User: The target is Regulator of G protein signaling 10.

Target sequence: MFNRAVSRLSRKRPPSDIHGSDGSPSSSQQNPKSTAKWAASLENLLEDPEGVKRFREFLKKEFSEENVLFWLACEDFKKTQDKKQMQEKAKEIYMTFLSSKASSQVNVEGQSRLNEKILEEPHPLMFQKLQDQIFNLMKYDSYSRFLKSDLFLKHKRTEEEEEDAPDAQTAAKRASRIYNT

Starting minibinder: PEERFAALRRAIESGSPADREAFAEELLAIKREYLESDASDEEKAEVRRLVFENMQYLIERFASQ

Modelled complex:
Amino acid sequence: MFNRAVSRLSRKRPPSDIHGSDGSPSSSQQNPKSTAKWAASLENLLEDPEGVKRFREFLKKEFSEENVLFWLACEDFKKTQDKKQMQEKAKEIYMTFLSSKASSQVNVEGQSRLNEKILEEPHPLMFQKLQDQIFNLMKYDSYSRFLKSDLFLKHKRTEEEEEDAPDAQTAAKRASRIYNT
Amino acid sequence: PEERFAALRRAIESGSPADREAFAEELLAIKREYLESDASDEEKAEVRRLVFENMQYLIERFASQ
């Protein structure tokens, strides 16, 4: 279930309904590259479904994918407004990530404060302290290594090569020079 | 396994920020070794816990300047 929630978050990005080529030849230069945004902060990486996909791929190699899955499940949980759905999601998060029998157990301090009473009367921030622990673990550990990984650097090089395609840039410069003279 | 983590903890306590990545890589190497082995589920869970605790210590040790 949490894998579907993560996939829905990755796929809930609206399809691009506007092409950057619609009347402006320089529109791509106003937006930072995806890898530049990801390198600026872990927050930026986690807000981008492509970033999440690649970070999950990296974390699988480190046997730590549960950390980002837990973080994402907590984000989705906080957005839940229906009380019955919130109860269901709280129990799922607990059983998937926090229970001693969890299939994708994360290691956090203070999970013993989550008892049956709070699972029956959940509130949106009940996992916040645990989520913050996992975020900081990723920020100062896995994220740092991700930015040095072949997976990230290969993608960064691909982005730089697409921007530097000489035929497209040369044609745009020649057209711009003629038009503006 | 406990001896390895105790030795690693002492090394972290005396280490420098330049050693942070090497310590993290060693913790992950131990994690990989046990999780890819035929160790019991209980031993794998204990190794995951010890890796987490020492990773947290590593972060705290070198996040405060």

Reply: All structures and binding effects discussed here are computed predictions, not measurements.

User: Is the binder variant with L28F and R48F predicted to improve on the starting design?

Reply: No, it is a step backward. An aromatic ring replaces a leucine in helix 2, and another replaces a positive charge in helix 3. Neither design is placed reliably on the target, so contacts cannot explain the loss. The starting design stays the parent.

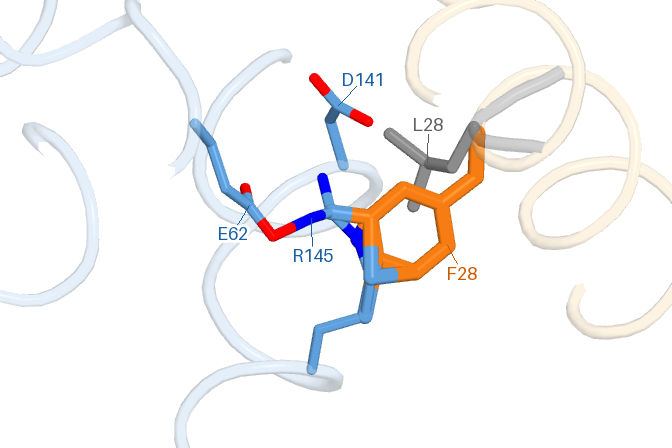
L28F near target E62, D141 and R145, with the old binder overlaid on the new pose, the old side chain gray, the new one orange and target residues blue. Dashes in these pictures mark polar contacts in a single prediction; the text follows the consensus of the predictions, so the two can differ.

User: Do F52W and M55Y strengthen predicted binding?

Reply: No, predicted binding gets weaker. Both swaps put bulkier aromatic side chains with polar groups on helix 3, and the binder's position remains uncertain.

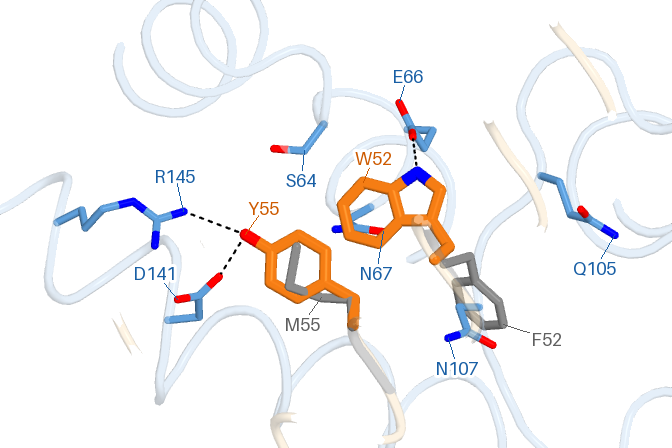
F52W and M55Y near target E66, N107 and D141, with the old binder overlaid on the new pose.

User: Do L28F and R32A make this a better binder in the predictions?

Reply: No, a worse one. Helix 2 gains a ring and loses a long, charged side chain, with no dependable interface to interpret. L28F has now featured in two setbacks, though never alone.

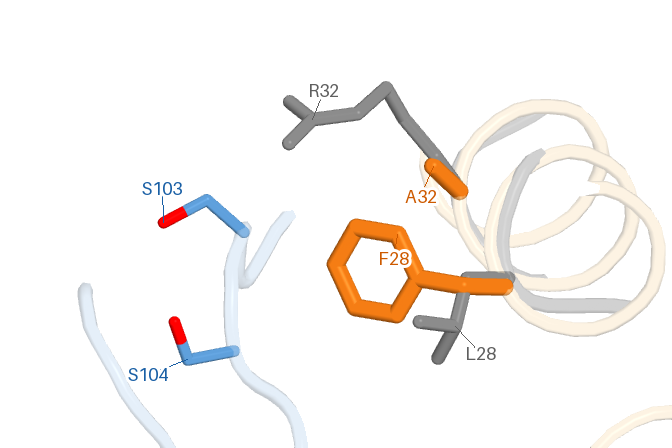
L28F and R32A near target S103 and S104, with the old binder overlaid on the new pose.

User: Before I order K31M with M55I, are they expected to hurt binding?

Reply: Yes, modelled binding suffers. Helix 2 loses a positive charge, and a flexible methionine in helix 3 becomes a stiffer, branched isoleucine. The docking is too uncertain to show why this hurts.

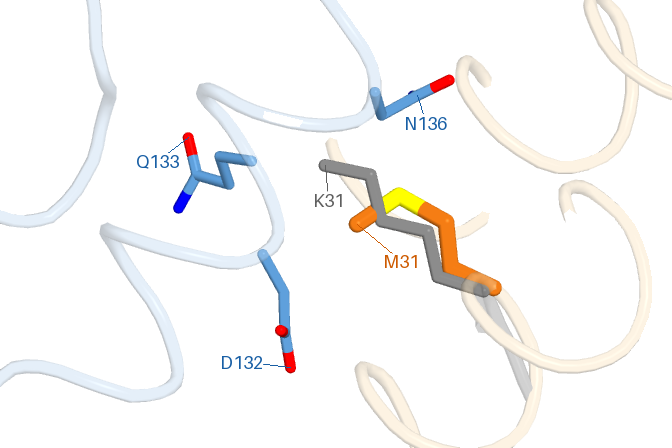
K31M near target D132, Q133 and N136, with the old binder overlaid on the new pose.

User: Is E21D with E36D a predicted improvement on the parent?

Reply: No, a step backward. Both helix 2 swaps keep the negative charge but shorten its reach. There are no trustworthy contacts to compare.

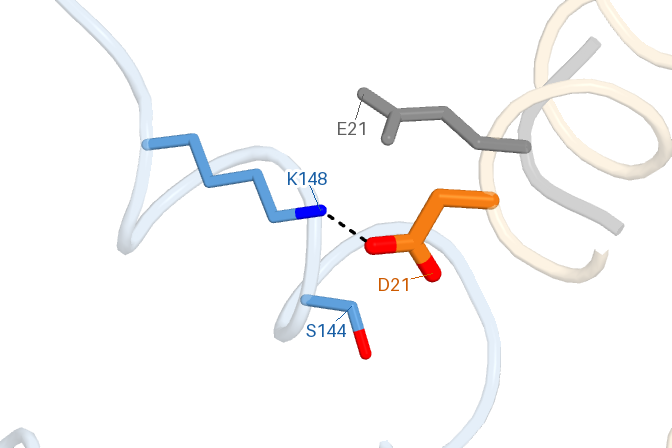
E21D with target S144 and K148.

User: Do A24L and R49E strengthen modelled binding?

Reply: No, it weakens. A24L adds hydrophobic bulk to helix 2, and R49E reverses a charge on helix 3. Without a settled binding mode, the cause stays open.

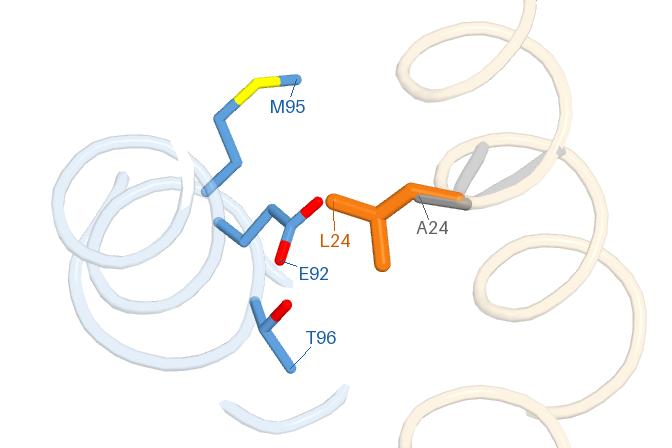
A24L near target E92, M95 and T96, with the old binder overlaid on the new pose.

User: Are K31D and F52W expected to make a better binder?

Reply: No, a worse one. A long, positive side chain in helix 2 becomes short and negative, while a ring in helix 3 grows. What either touches is unresolved.

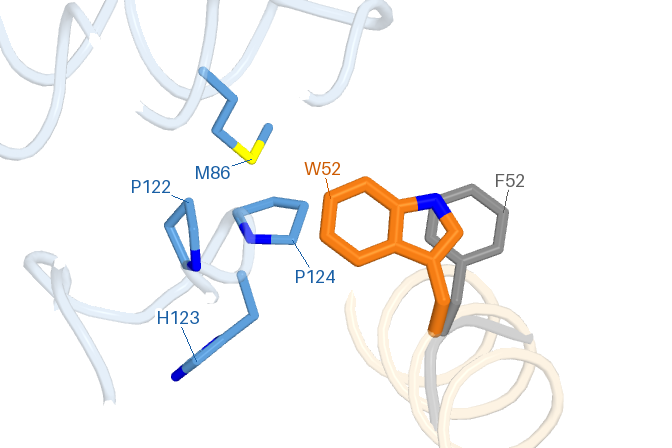
F52W near target M86, H123 and P124, with the old binder overlaid on the new pose.

User: Before E21Y and R49K go on the order sheet, do they hurt predicted binding?

Reply: Yes, it suffers. Helix 2 trades an acid for an aromatic ring, and helix 3 keeps its charge with fewer hydrogen-bond donors. Again, no reliable contacts account for the result.

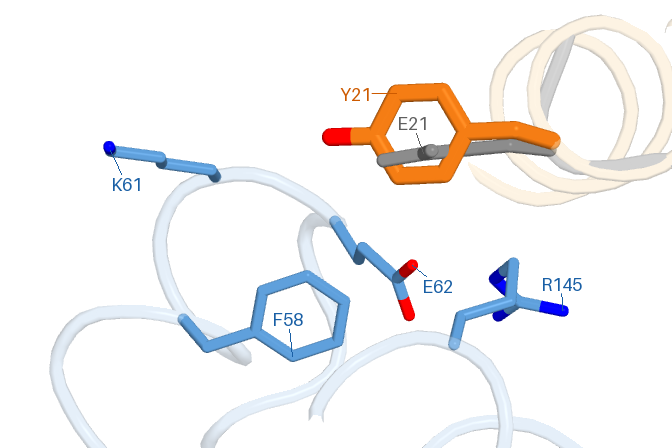
E21Y near target F58, K61, E62 and R145, with the old binder overlaid on the new pose.

User: Is Q56F alone predicted to improve on the parent?

Reply: No, it falls behind. A flexible, polar glutamine in helix 3 becomes a rigid, hydrophobic ring. That shape may fit poorly, but the placement is too doubtful to tell.

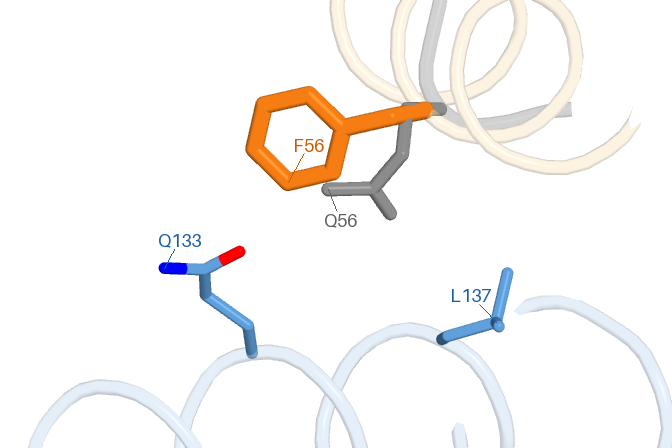
Q56F with target Q133 and L137.

User: Do R32E and R48F strengthen computed binding?

Reply: No, it gets weaker. Helices 2 and 3 each lose an arginine, making the binder more negative. No clear interface links that change to the outcome.

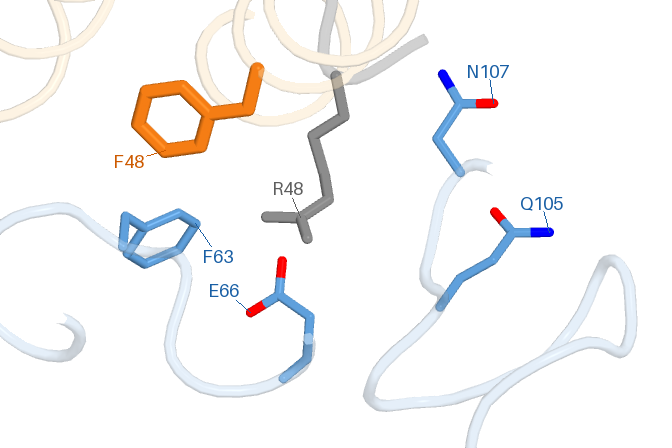
R48F with target F63, E66, Q105 and N107.

User: Do E53M and I59V make a better binder, as modelled?

Reply: Yes, a far better one, and this variant becomes the parent. Where the old parent had no convincing placement, V59 in helix 3 now rests against target Y140, a sensible pairing of a small hydrophobic side chain with a ring. Binder M53, on the same helix, makes no lasting target contact, though removing a charge could help indirectly. The swaps come together, so neither gets sole credit.

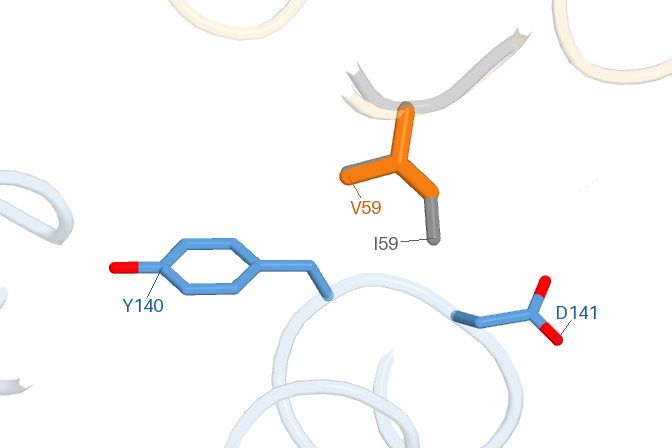
I59V near target Y140 and D141, with the old binder overlaid on the new pose.

User: Before I order E21R with L35Y, are they predicted to hurt binding?

Reply: Yes, badly. In the parent's helix 2, E21 forms a salt bridge with target K148, and L35 lies against target F63. The variant no longer docks reliably. Arginine may repel that lysine, and tyrosine may crowd that ring, but their effects cannot be separated.

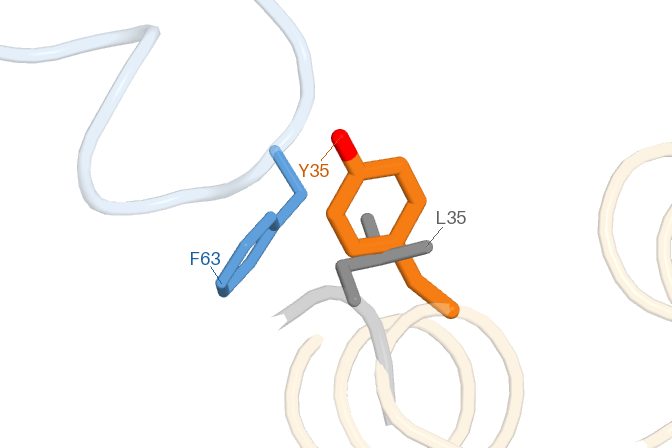
L35Y with target F63.

User: Is R20V with M55H predicted to be an improvement?

Reply: No, a large step backward. Binder R20 in helix 2 hydrogen-bonds to the backbone of target Y140, while binder M55 leans on target D141. After the swaps, no dependable interface remains. Valine's side chain cannot make that bond, and histidine is less pliable than methionine, so either could be responsible.

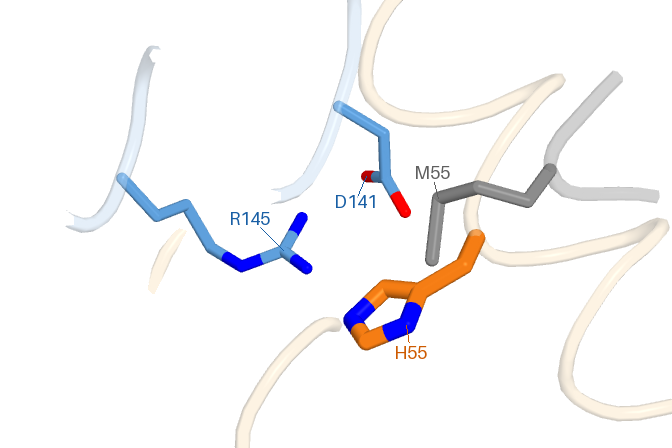
M55H with target D141 and R145.

User: Do R20Q and K31R strengthen predicted binding?

Reply: No, it gets much weaker. The parent's K31 hydrogen-bonds to the backbone of target E62 and F63 and lies along F63, while its R20 reaches the backbone of target Y140. The variant's placement is uncertain. Glutamine may be too short, or arginine's broad tip may not fit where lysine does, despite the same charge.

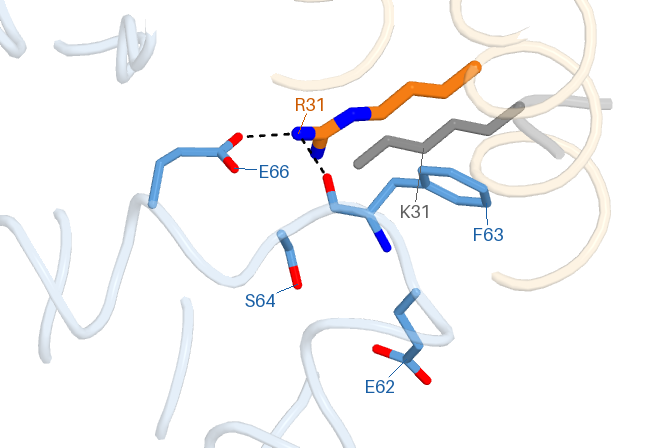
K31R with target E62, F63, S64 and E66.

User: Is L35M expected to make this a better binder?

Reply: Yes, it is, and the swap is carried forward. Leucine and methionine both sit against target F63, so the partner is unchanged. The unbranched, flexible methionine plausibly follows the ring's surface more closely.

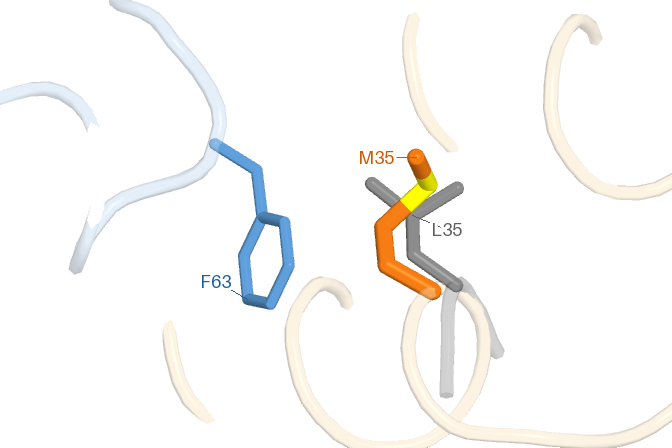
L35M with target F63.

User: Before Q56M goes on the order sheet, does it hurt modelled binding?

Reply: No, it is essentially neutral, so the parent stays. Binder Q56 has no consistent target partner, whereas M56 meets target L137. The hydrophobic pairing is reasonable, but this added contact brings no clear gain by itself.

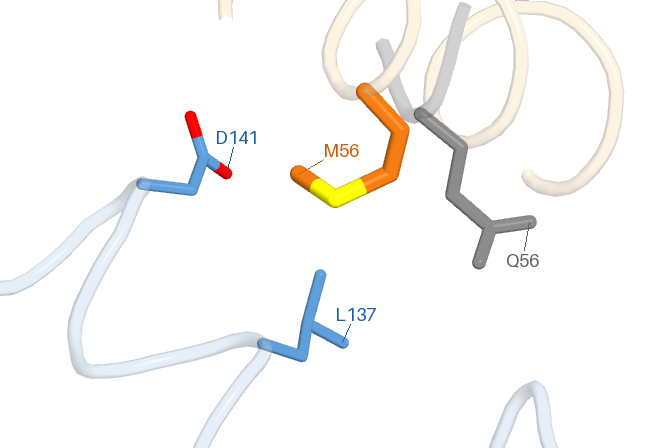
Q56M with target L137 and D141.

User: Is A24S together with Q56M predicted to improve on the parent?

Reply: Yes, greatly, and both swaps are kept. Binder A24 only grazes target R145, whereas S24 hydrogen-bonds to target D141 and R145. A small hydroxyl that both donates and accepts suits this charged pair. Binder M56 again adds contact with target L137. Since Q56M alone is neutral, A24S appears to make the difference, although it may need M56 alongside it.

Elsewhere, binder R20 regains its bond to the backbone of target Y140, binder K31 adds a hydrogen bond to target S64, and binder R49 settles against target N107.

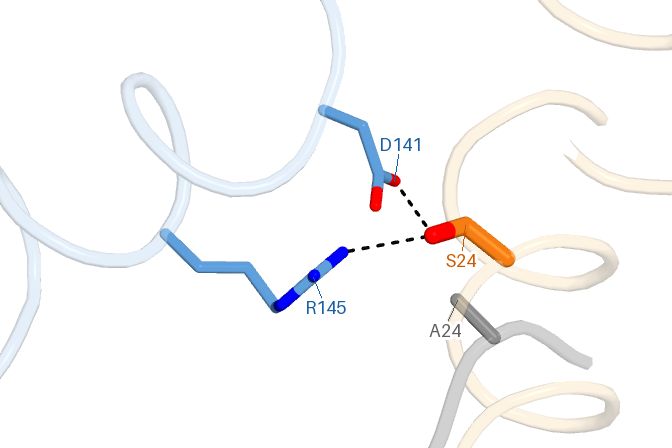
A24S with target D141 and R145.

User: Do F52N and S64W in the binder strengthen computed binding?

Reply: No, it weakens, and the parent stays. Binder F52 nestles among target N107, V108, I134 and L137, but the smaller, polar N52 keeps only N107. Binder position 64, in a loop, has no persistent target contact before or after. Binder R48 also loses its hydrogen bond to the backbone of target F63, binder R49 leaves target N107, and binder E60 approaches the like-charged target E109. Lost hydrophobic contact is the likeliest cause, though F52N is not tested alone.

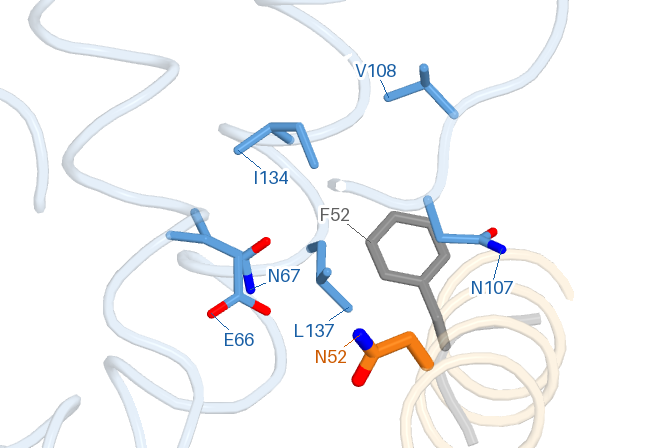
F52N with target N107, V108, I134 and L137.

User: Which design is best overall?

Reply: The one carrying A24S, L35M, E53M, Q56M and I59V. It has a well-defined modelled interface and is predicted to bind far better than the start.

Its sequence: PEERFAALRRAIESGSPADREAFSEELLAIKREYMESDASDEEKAEVRRLVFMNMMYLVERFASQ

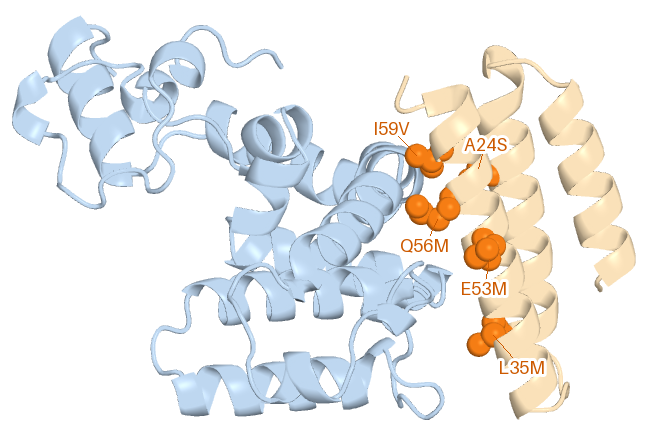
The whole final complex, with the target pale blue, the binder pale orange and side chains that differ from the start as orange spheres.

User: What does this target want from a binder?

Reply: On binder helix 2, the predictions favor polar side chains with the appropriate reach: R20 for the target's Y140 backbone, acidic E21 for target K148, a small hydroxyl at 24 for target D141 and R145, and K31 for the target's E62 to S64 stretch. Binder L28 lies against target E62 and R145, while the binder's flexible M35 joins its R32 and E36 around target F63.

On binder helix 3, they favor mostly hydrophobic side chains: F52 for the target's V108, I134 and L137 patch, M55 and M56 beside target D141 and L137, and small V59 and A63 against target Y140. Binder R48 adds a salt bridge to target E66, and binder R49 touches target N107.

The predictions disfavor phenylalanine at binder position 56. On evidence from paired swaps only, they also argue against shortening the binder's R20, reversing the charge of E21, replacing K31, F52 or M55, or putting aromatic rings at 28, 35 or 48.